User: The target is the N-terminal domain-containing protein of the bacterial co-chaperone DjlA type, and the binder is a 66-residue minibinder.

Target: MTREEALNIIGICLTMARVDLEFSQDEKHLLHELCNSISISDKEKGQMKSISGSLSEMVQRVENEDSKNTLVELLSLVAATDGFVDDVEENLLIKVMSNCGIKSDTHPYFGDDGLLDAAKVTEDRENVIVRLQEWASSHPPA

Starting binder: RPPTRRERVRRKLLRWLRRAEAAGDARRVAFYRSFLRYLETGDLDYMPPVPPESFDPDGYNDPFDQ

The predicted pose of the binder on its target:
Amino acid sequence: MTREEALNIIGICLTMARVDLEFSQDEKHLLHELCNSISISDKEKGQMKSISGSLSEMVQRVENEDSKNTLVELLSLVAATDGFVDDVEENLLIKVMSNCGIKSDTHPYFGDDGLLDAAKVTEDRENVIVRLQEWASSHPPA
Amino acid sequence: RPPTRRERVRRKLLRWLRRAEAAGDARRVAFYRSFLRYLETGDLDYMPPVPPESFDPDGYNDPFDQ
């Protein structure tokens, strides 16, 4: 995963957090934790504020397979932040997964009913954050 | 029956769109119309990548400020 891909992933996560038109304190804290985990620079924060175009274009910039897996993990964390996943959040997640070639019916975060399992996502949250921090330690901002 | 989350979001976007139109705020009008088109079509080409300050008028406008 490149740092440019990581910034696109966080931008997609911000979009997910806002998809129900509510930006909860729990979602704000999660996004802040993601940015801190990558040691985001002031320059990179500026780059994120300048993002234009569609969500589709942002997803297309996530090209590496490891980056696509990270995207799905982080979006799932955002969708499951309040312990309940609604149809708007789930639809967006599934469309992003489809664009990445990742099938929801075989993904570990999805239950037998074909829906995102918030408990499984929450159980994996710390592992996902630790892996992101480990990635960041070998990919410092320029 | 109670409205779905999608229906609640659509109603809120329509309210915000009407206010933005009355205020002559072309930037917000374009954003809300694109978001409504995304809800209608499911096409990510219409989903705006970063919500404007108008989504959180009383909160943080920059996700990096706490």

What is the site like?

Reply: It spans helices and loops, offering the target's hydrophobic Val19, Leu21 and Val96, acidic Asp20 and Asp86, and accessible backbone around Ser56. All structures and effects described here come from computation, not experiment.

User: What does the first trial, Tyr38 to Asn in the binder's second helix, do?

Reply: Predicted affinity falls sharply. Tyr38 only grazes target Asn91, Leu92 and Lys95, yet the Asn variant has no reliable pose. Such light contacts don't explain the loss.

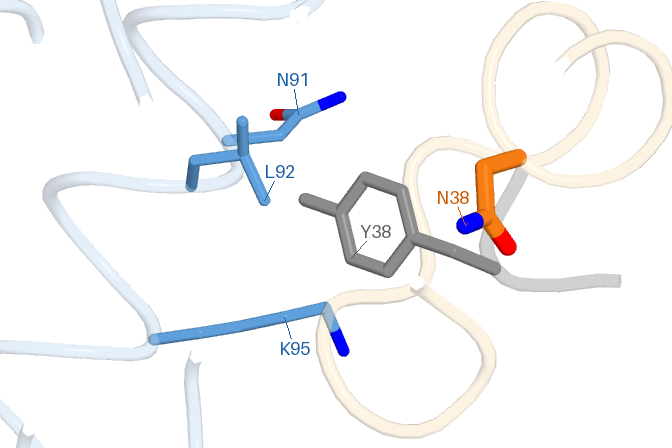
Tyr38 to Asn near target Asn91, Leu92 and Lys95, with the old side chain gray, the new orange and target residues blue. Here and below, any dashes link polar atoms that lie close in one sampled model; the description keeps to bonds found in a majority of the models.

User: What about two loop replacements, Asp45 to Lys and Val50 to Leu?

Reply: Predicted affinity holds steady. Lys45 gives up a hydrogen bond to target Ser56, while Leu50 reaches beyond target Leu14 to Thr15 and Arg18. The binder shifts, and gains may offset losses.

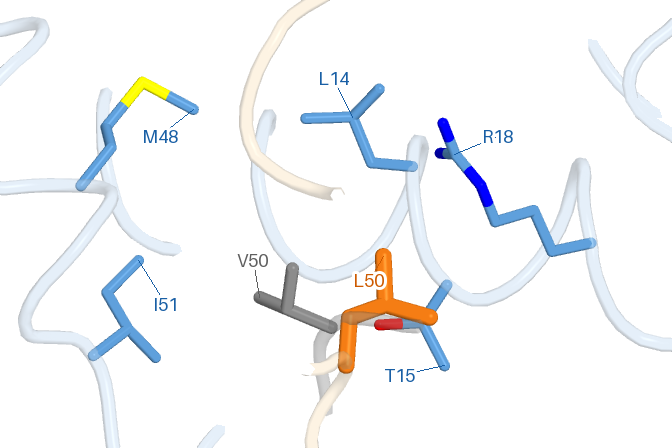
Val50 to Leu, with target Leu14, Thr15 and Arg18.

User: And Asp45 to Ala alone?

Reply: It ties in silico. The hydrogen bond to target Ser56 disappears again, suggesting it is dispensable.

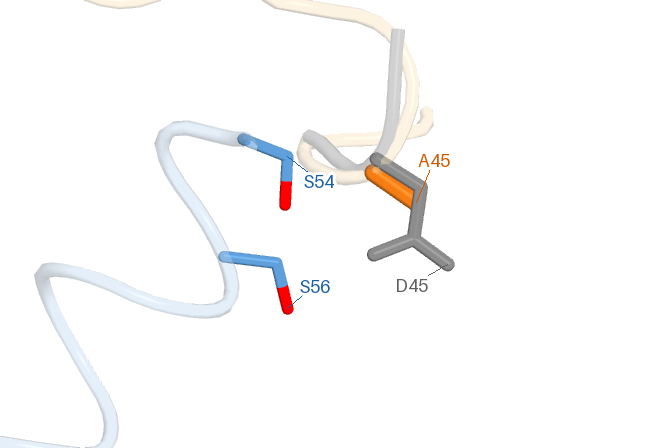
Asp45 to Ala, with target Ser54 and Ser56.

User: How does Val9 to Asn, in the first helix, fare?

Reply: It underperforms in silico. Val9 rests against target Asp20 and Leu21, whereas the variant cannot be placed confidently. A polar amide probably suits that leucine poorly.

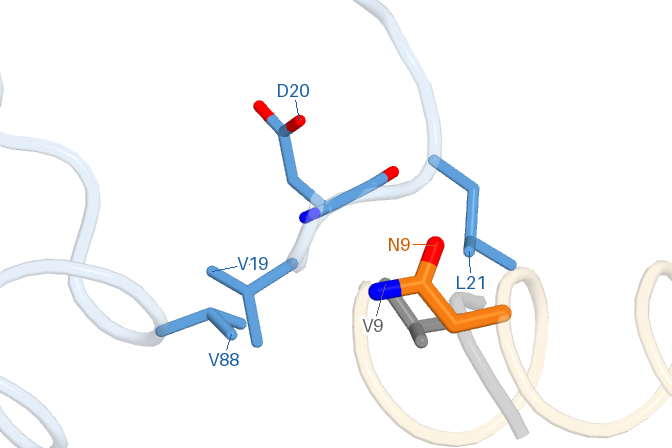
Val9 to Asn, with target Asp20 and Leu21.

User: Pro49 to Asn, in the loop?

Reply: Predicted affinity is about unchanged. The backbone hydrogen bond switches from target Thr15 to Gly53, and packing against target Met58 persists while that against Ile51 and Ser54 goes.

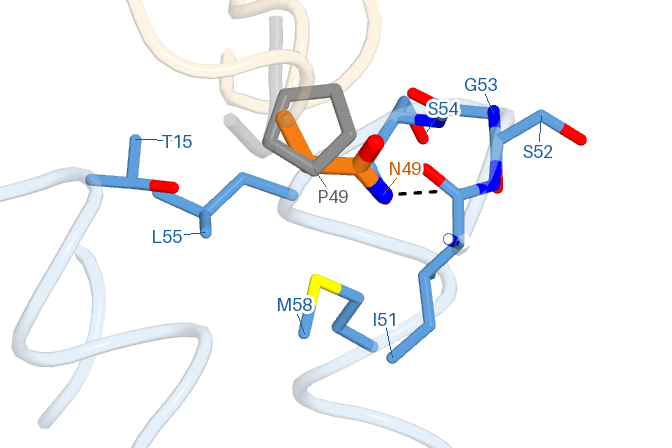
Pro49 to Asn, with target Thr15, Gly53 and Met58.

User: Further along, Pro51 to Ala with Phe55 to Ile?

Reply: The pair matches the start in silico. Ala51 scarcely reaches target Arg18, where proline packed, and Ile55 keeps Arg18 but loses target Leu21. Neither ring seems essential.

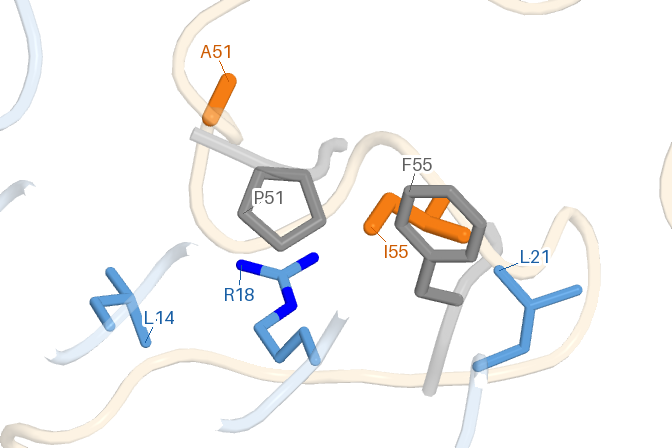
Pro51 to Ala and Phe55 to Ile, with target Arg18 and Leu21.

User: What happens with Arg5 to His, in the first helix?

Reply: Predicted affinity stays level. Arginine's salt bridges to target Asp20, Glu22 and Asp86 give way to a hydrogen bond to Asp86, so they may bring little net benefit.

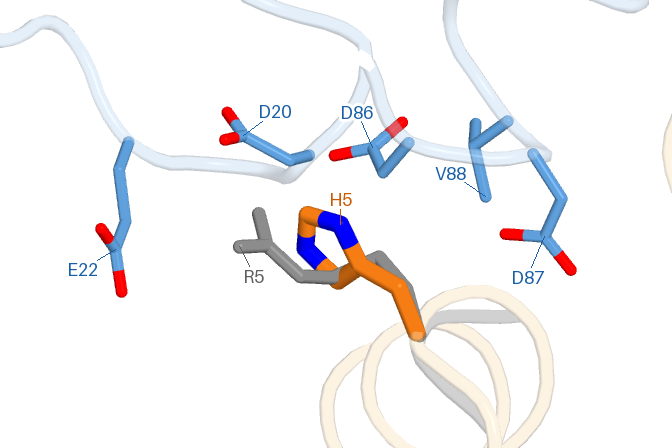
Arg5 to His, with target Asp20, Glu22 and Asp86.

User: And Pro49 to Val with Phe55 to Leu?

Reply: Predicted affinity rises, and both replacements enter the running best. Val49 retains packing against target Ile51, Ser54 and Met58 and makes a backbone hydrogen bond with Gly53, while binder Leu55 loses phenylalanine's steady contacts. Valine offers both a nonpolar side chain and the backbone NH that proline lacks, which may help, but neither replacement is tested alone.

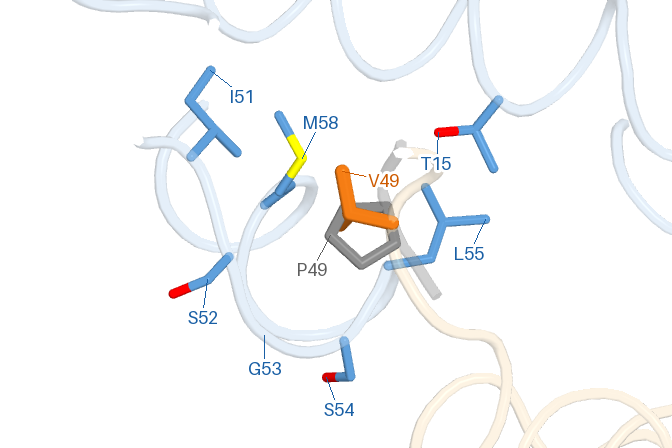
Pro49 to Val, with target Ile51, Gly53 and Met58.

User: In the binder's tail, Asn61 to Asp with Pro63 to Tyr?

Reply: This ties with the running best in silico. Position 61 remains peripheral. Tyr63 keeps proline's contacts with target Leu14 and Phe23 and adds Leu31, His32 and Cys35, without evident benefit.

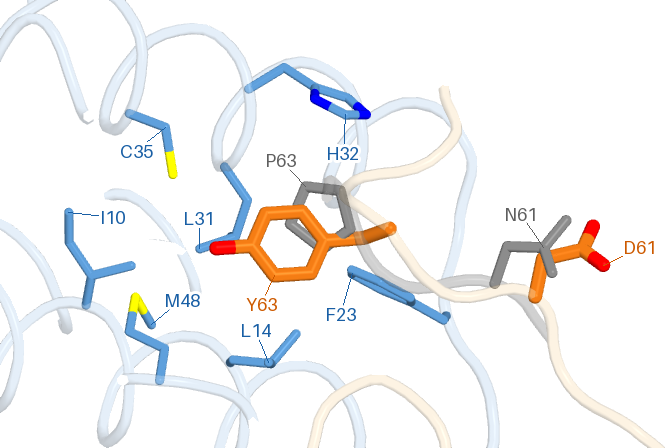
Asn61 to Asp and Pro63 to Tyr, with target Phe23, Leu31 and His32.

User: Lys12 to Met, in the first helix?

Reply: Predicted affinity hardly moves. Both side chains lie against target Leu21, so the charge appears unnecessary.

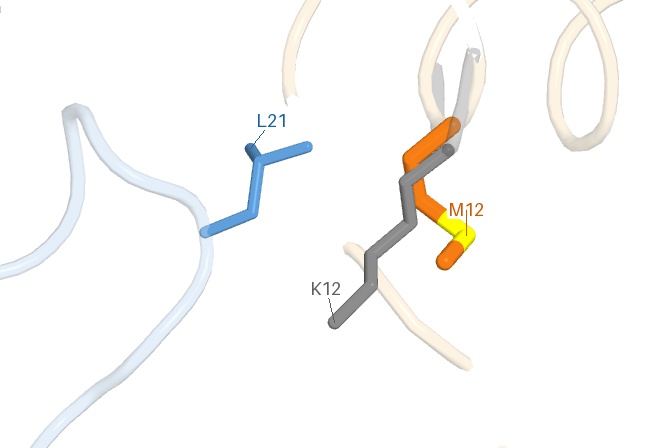
Lys12 to Met, with target Leu21.

User: How about Leu44 to Glu, in the loop?

Reply: It underperforms badly in silico. Leu44 nestles against target Ser56, Lys95 and Val96 and shares a backbone hydrogen bond with Ser56. Glutamate yields no dependable pose, plausibly because burying a charge there is costly.

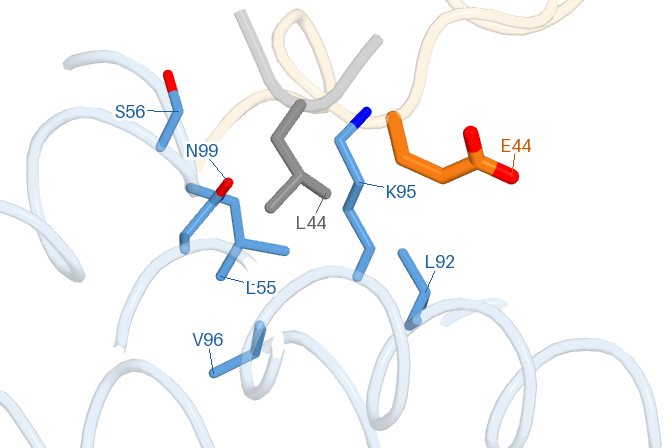
Leu44 to Glu, with target Ser56, Lys95 and Val96.

User: And Val50 to Asn?

Reply: It outperforms the running best in silico and is carried forward. Valine contacts target Thr15 and Arg18, whereas asparagine hydrogen-bonds to the backbone of target Met48 and Ile51. Its amide may satisfy polar groups that the side chains of valine and leucine cannot.

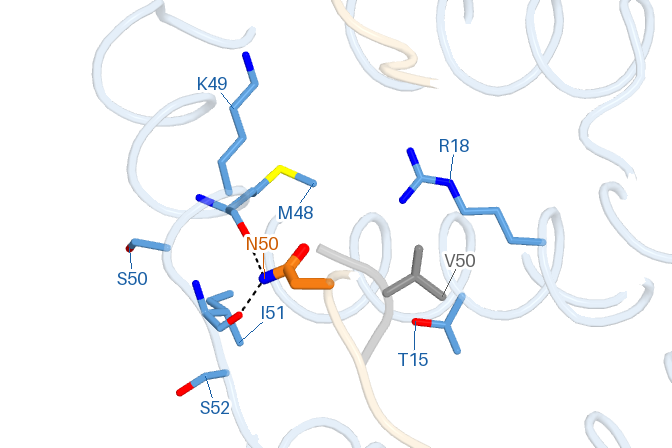
Val50 to Asn, with target Thr15, Arg18, Met48 and Ile51.

User: Next door, Pro51 to Glu?

Reply: Predicted affinity is much the same. Proline packs against target Arg18, while glutamate only brushes Arg18 and Ser52, forming no salt bridge despite its charge.

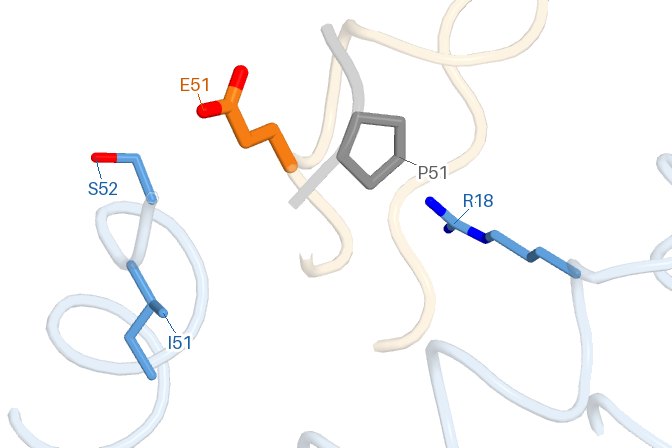
Pro51 to Glu, with target Arg18 and Ser52.

User: What does Phe35 to Trp do in the second helix?

Reply: It leaves predicted affinity level. The larger ring still covers target Val19 and Leu21 and also reaches Arg18, but phenylalanine apparently suffices.

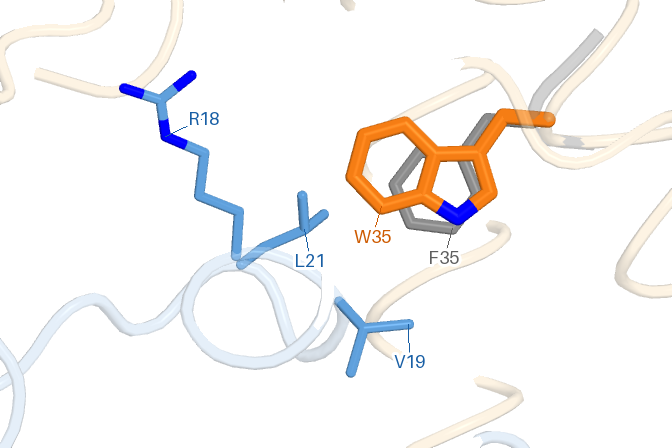
Phe35 to Trp, with target Arg18, Val19 and Leu21.

User: And Arg5 to Ala?

Reply: Predicted affinity rises sharply, making this the running best. The salt bridges to target Asp20 and Asp86 vanish, but Ala5 still touches Asp86 and Val88, and its backbone hydrogen-bonds to target Asp87. Binder Arg6 also settles against Val88. A small side chain may let the helix sit closer.

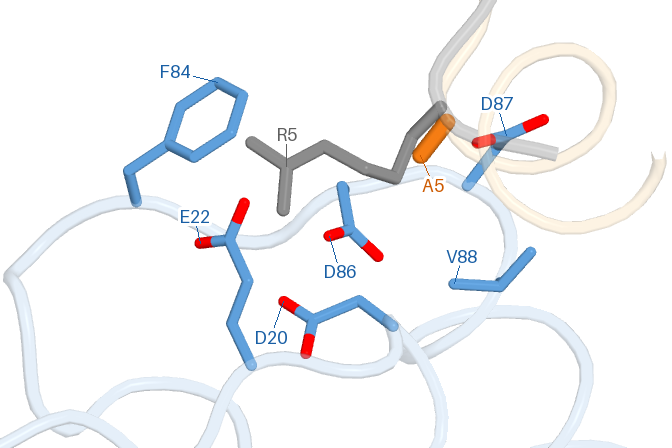
Arg5 to Ala, with target Asp86, Asp87 and Val88.

User: What about Ala5 to Leu?

Reply: Predicted affinity falls steeply. Leucine adds contact with target Asp20, but the backbone hydrogen bonds from binder positions 5 and 6 to target Asp87 are lost. Bulk may obstruct that approach, which would also fit arginine and histidine.

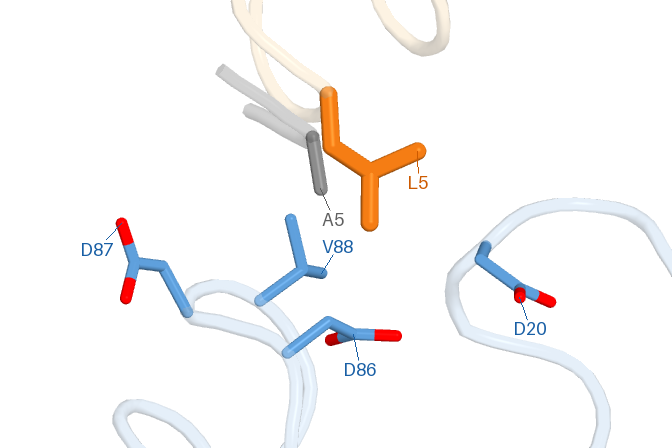
Ala5 to Leu, with target Asp20, Asp87 and Val88.

User: Lys12 to Arg?

Reply: The two are comparable in silico. Arginine leans on target Leu21 just as lysine and methionine do, probably through its hydrocarbon stem.

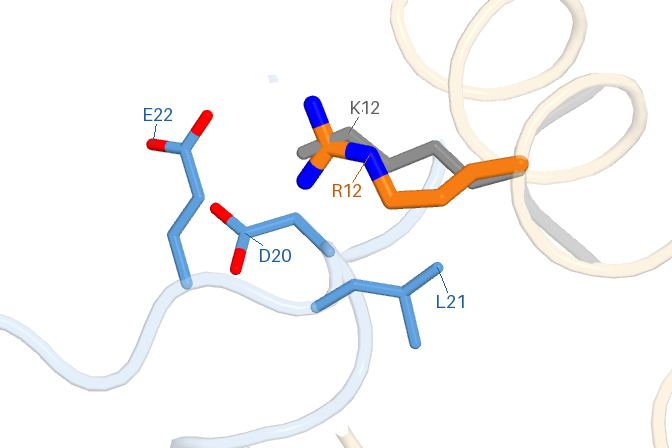
Lys12 to Arg, with target Asp20, Leu21 and Glu22.

User: And Leu44 to Asp?

Reply: It underperforms by a wide margin in silico. Leucine here contacts target Ser56, Lys95, Val96 and Asn99, while aspartate gives no trustworthy pose. Like glutamate, it seems unable to replace nonpolar packing, even with Lys95 nearby.

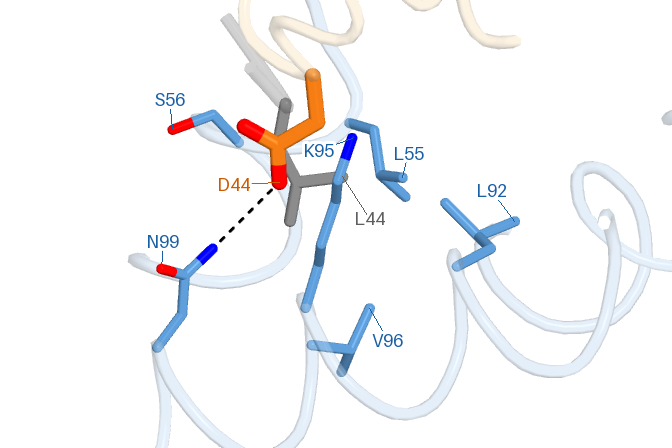
Leu44 to Asp, with target Ser56, Lys95, Val96 and Asn99.

User: Which design is best overall?

Reply: The one combining Arg5 to Ala, Pro49 to Val, Val50 to Asn and Phe55 to Leu. It far outperforms the start in silico, with a confidently predicted interface.

Final binder: RPPTARERVRRKLLRWLRRAEAAGDARRVAFYRSFLRYLETGDLDYMPVNPPESLDPDGYNDPFDQ

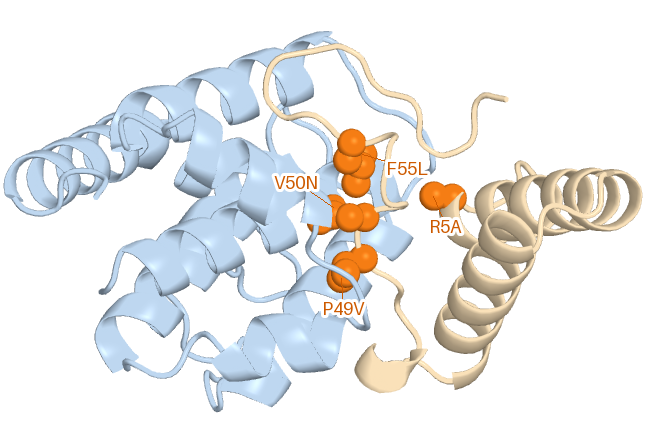
The final complex, with the target pale blue, the binder pale orange and side chains that differ from the start as orange spheres.

User: So what does this target want from a binder?

Reply: The predictions favor nonpolar cover for target Leu21, supplied by binder Val9, Leu13, Trp16 and an aromatic residue at 35, with Lys, Met or Arg at 12. They favor a small residue, alanine, at binder position 5, where the backbone meets target Asp87.

In the binder's loop, they favor hydrophobic Leu44 against target Val96, and backbone hydrogen bonds from Leu44, Met47 and Val49 to target Ser56, Leu55 and Gly53, respectively. Val49 is supported only together with binder Leu55. Asparagine is preferred at 50, although its hydrogen bonds do not persist in the final model.

The replacements to avoid, by these predictions, are acids at 44, leucine at 5, and asparagine at 9 or 38. Extra contacts from larger rings at 35 or 63 bring no clear predicted gain.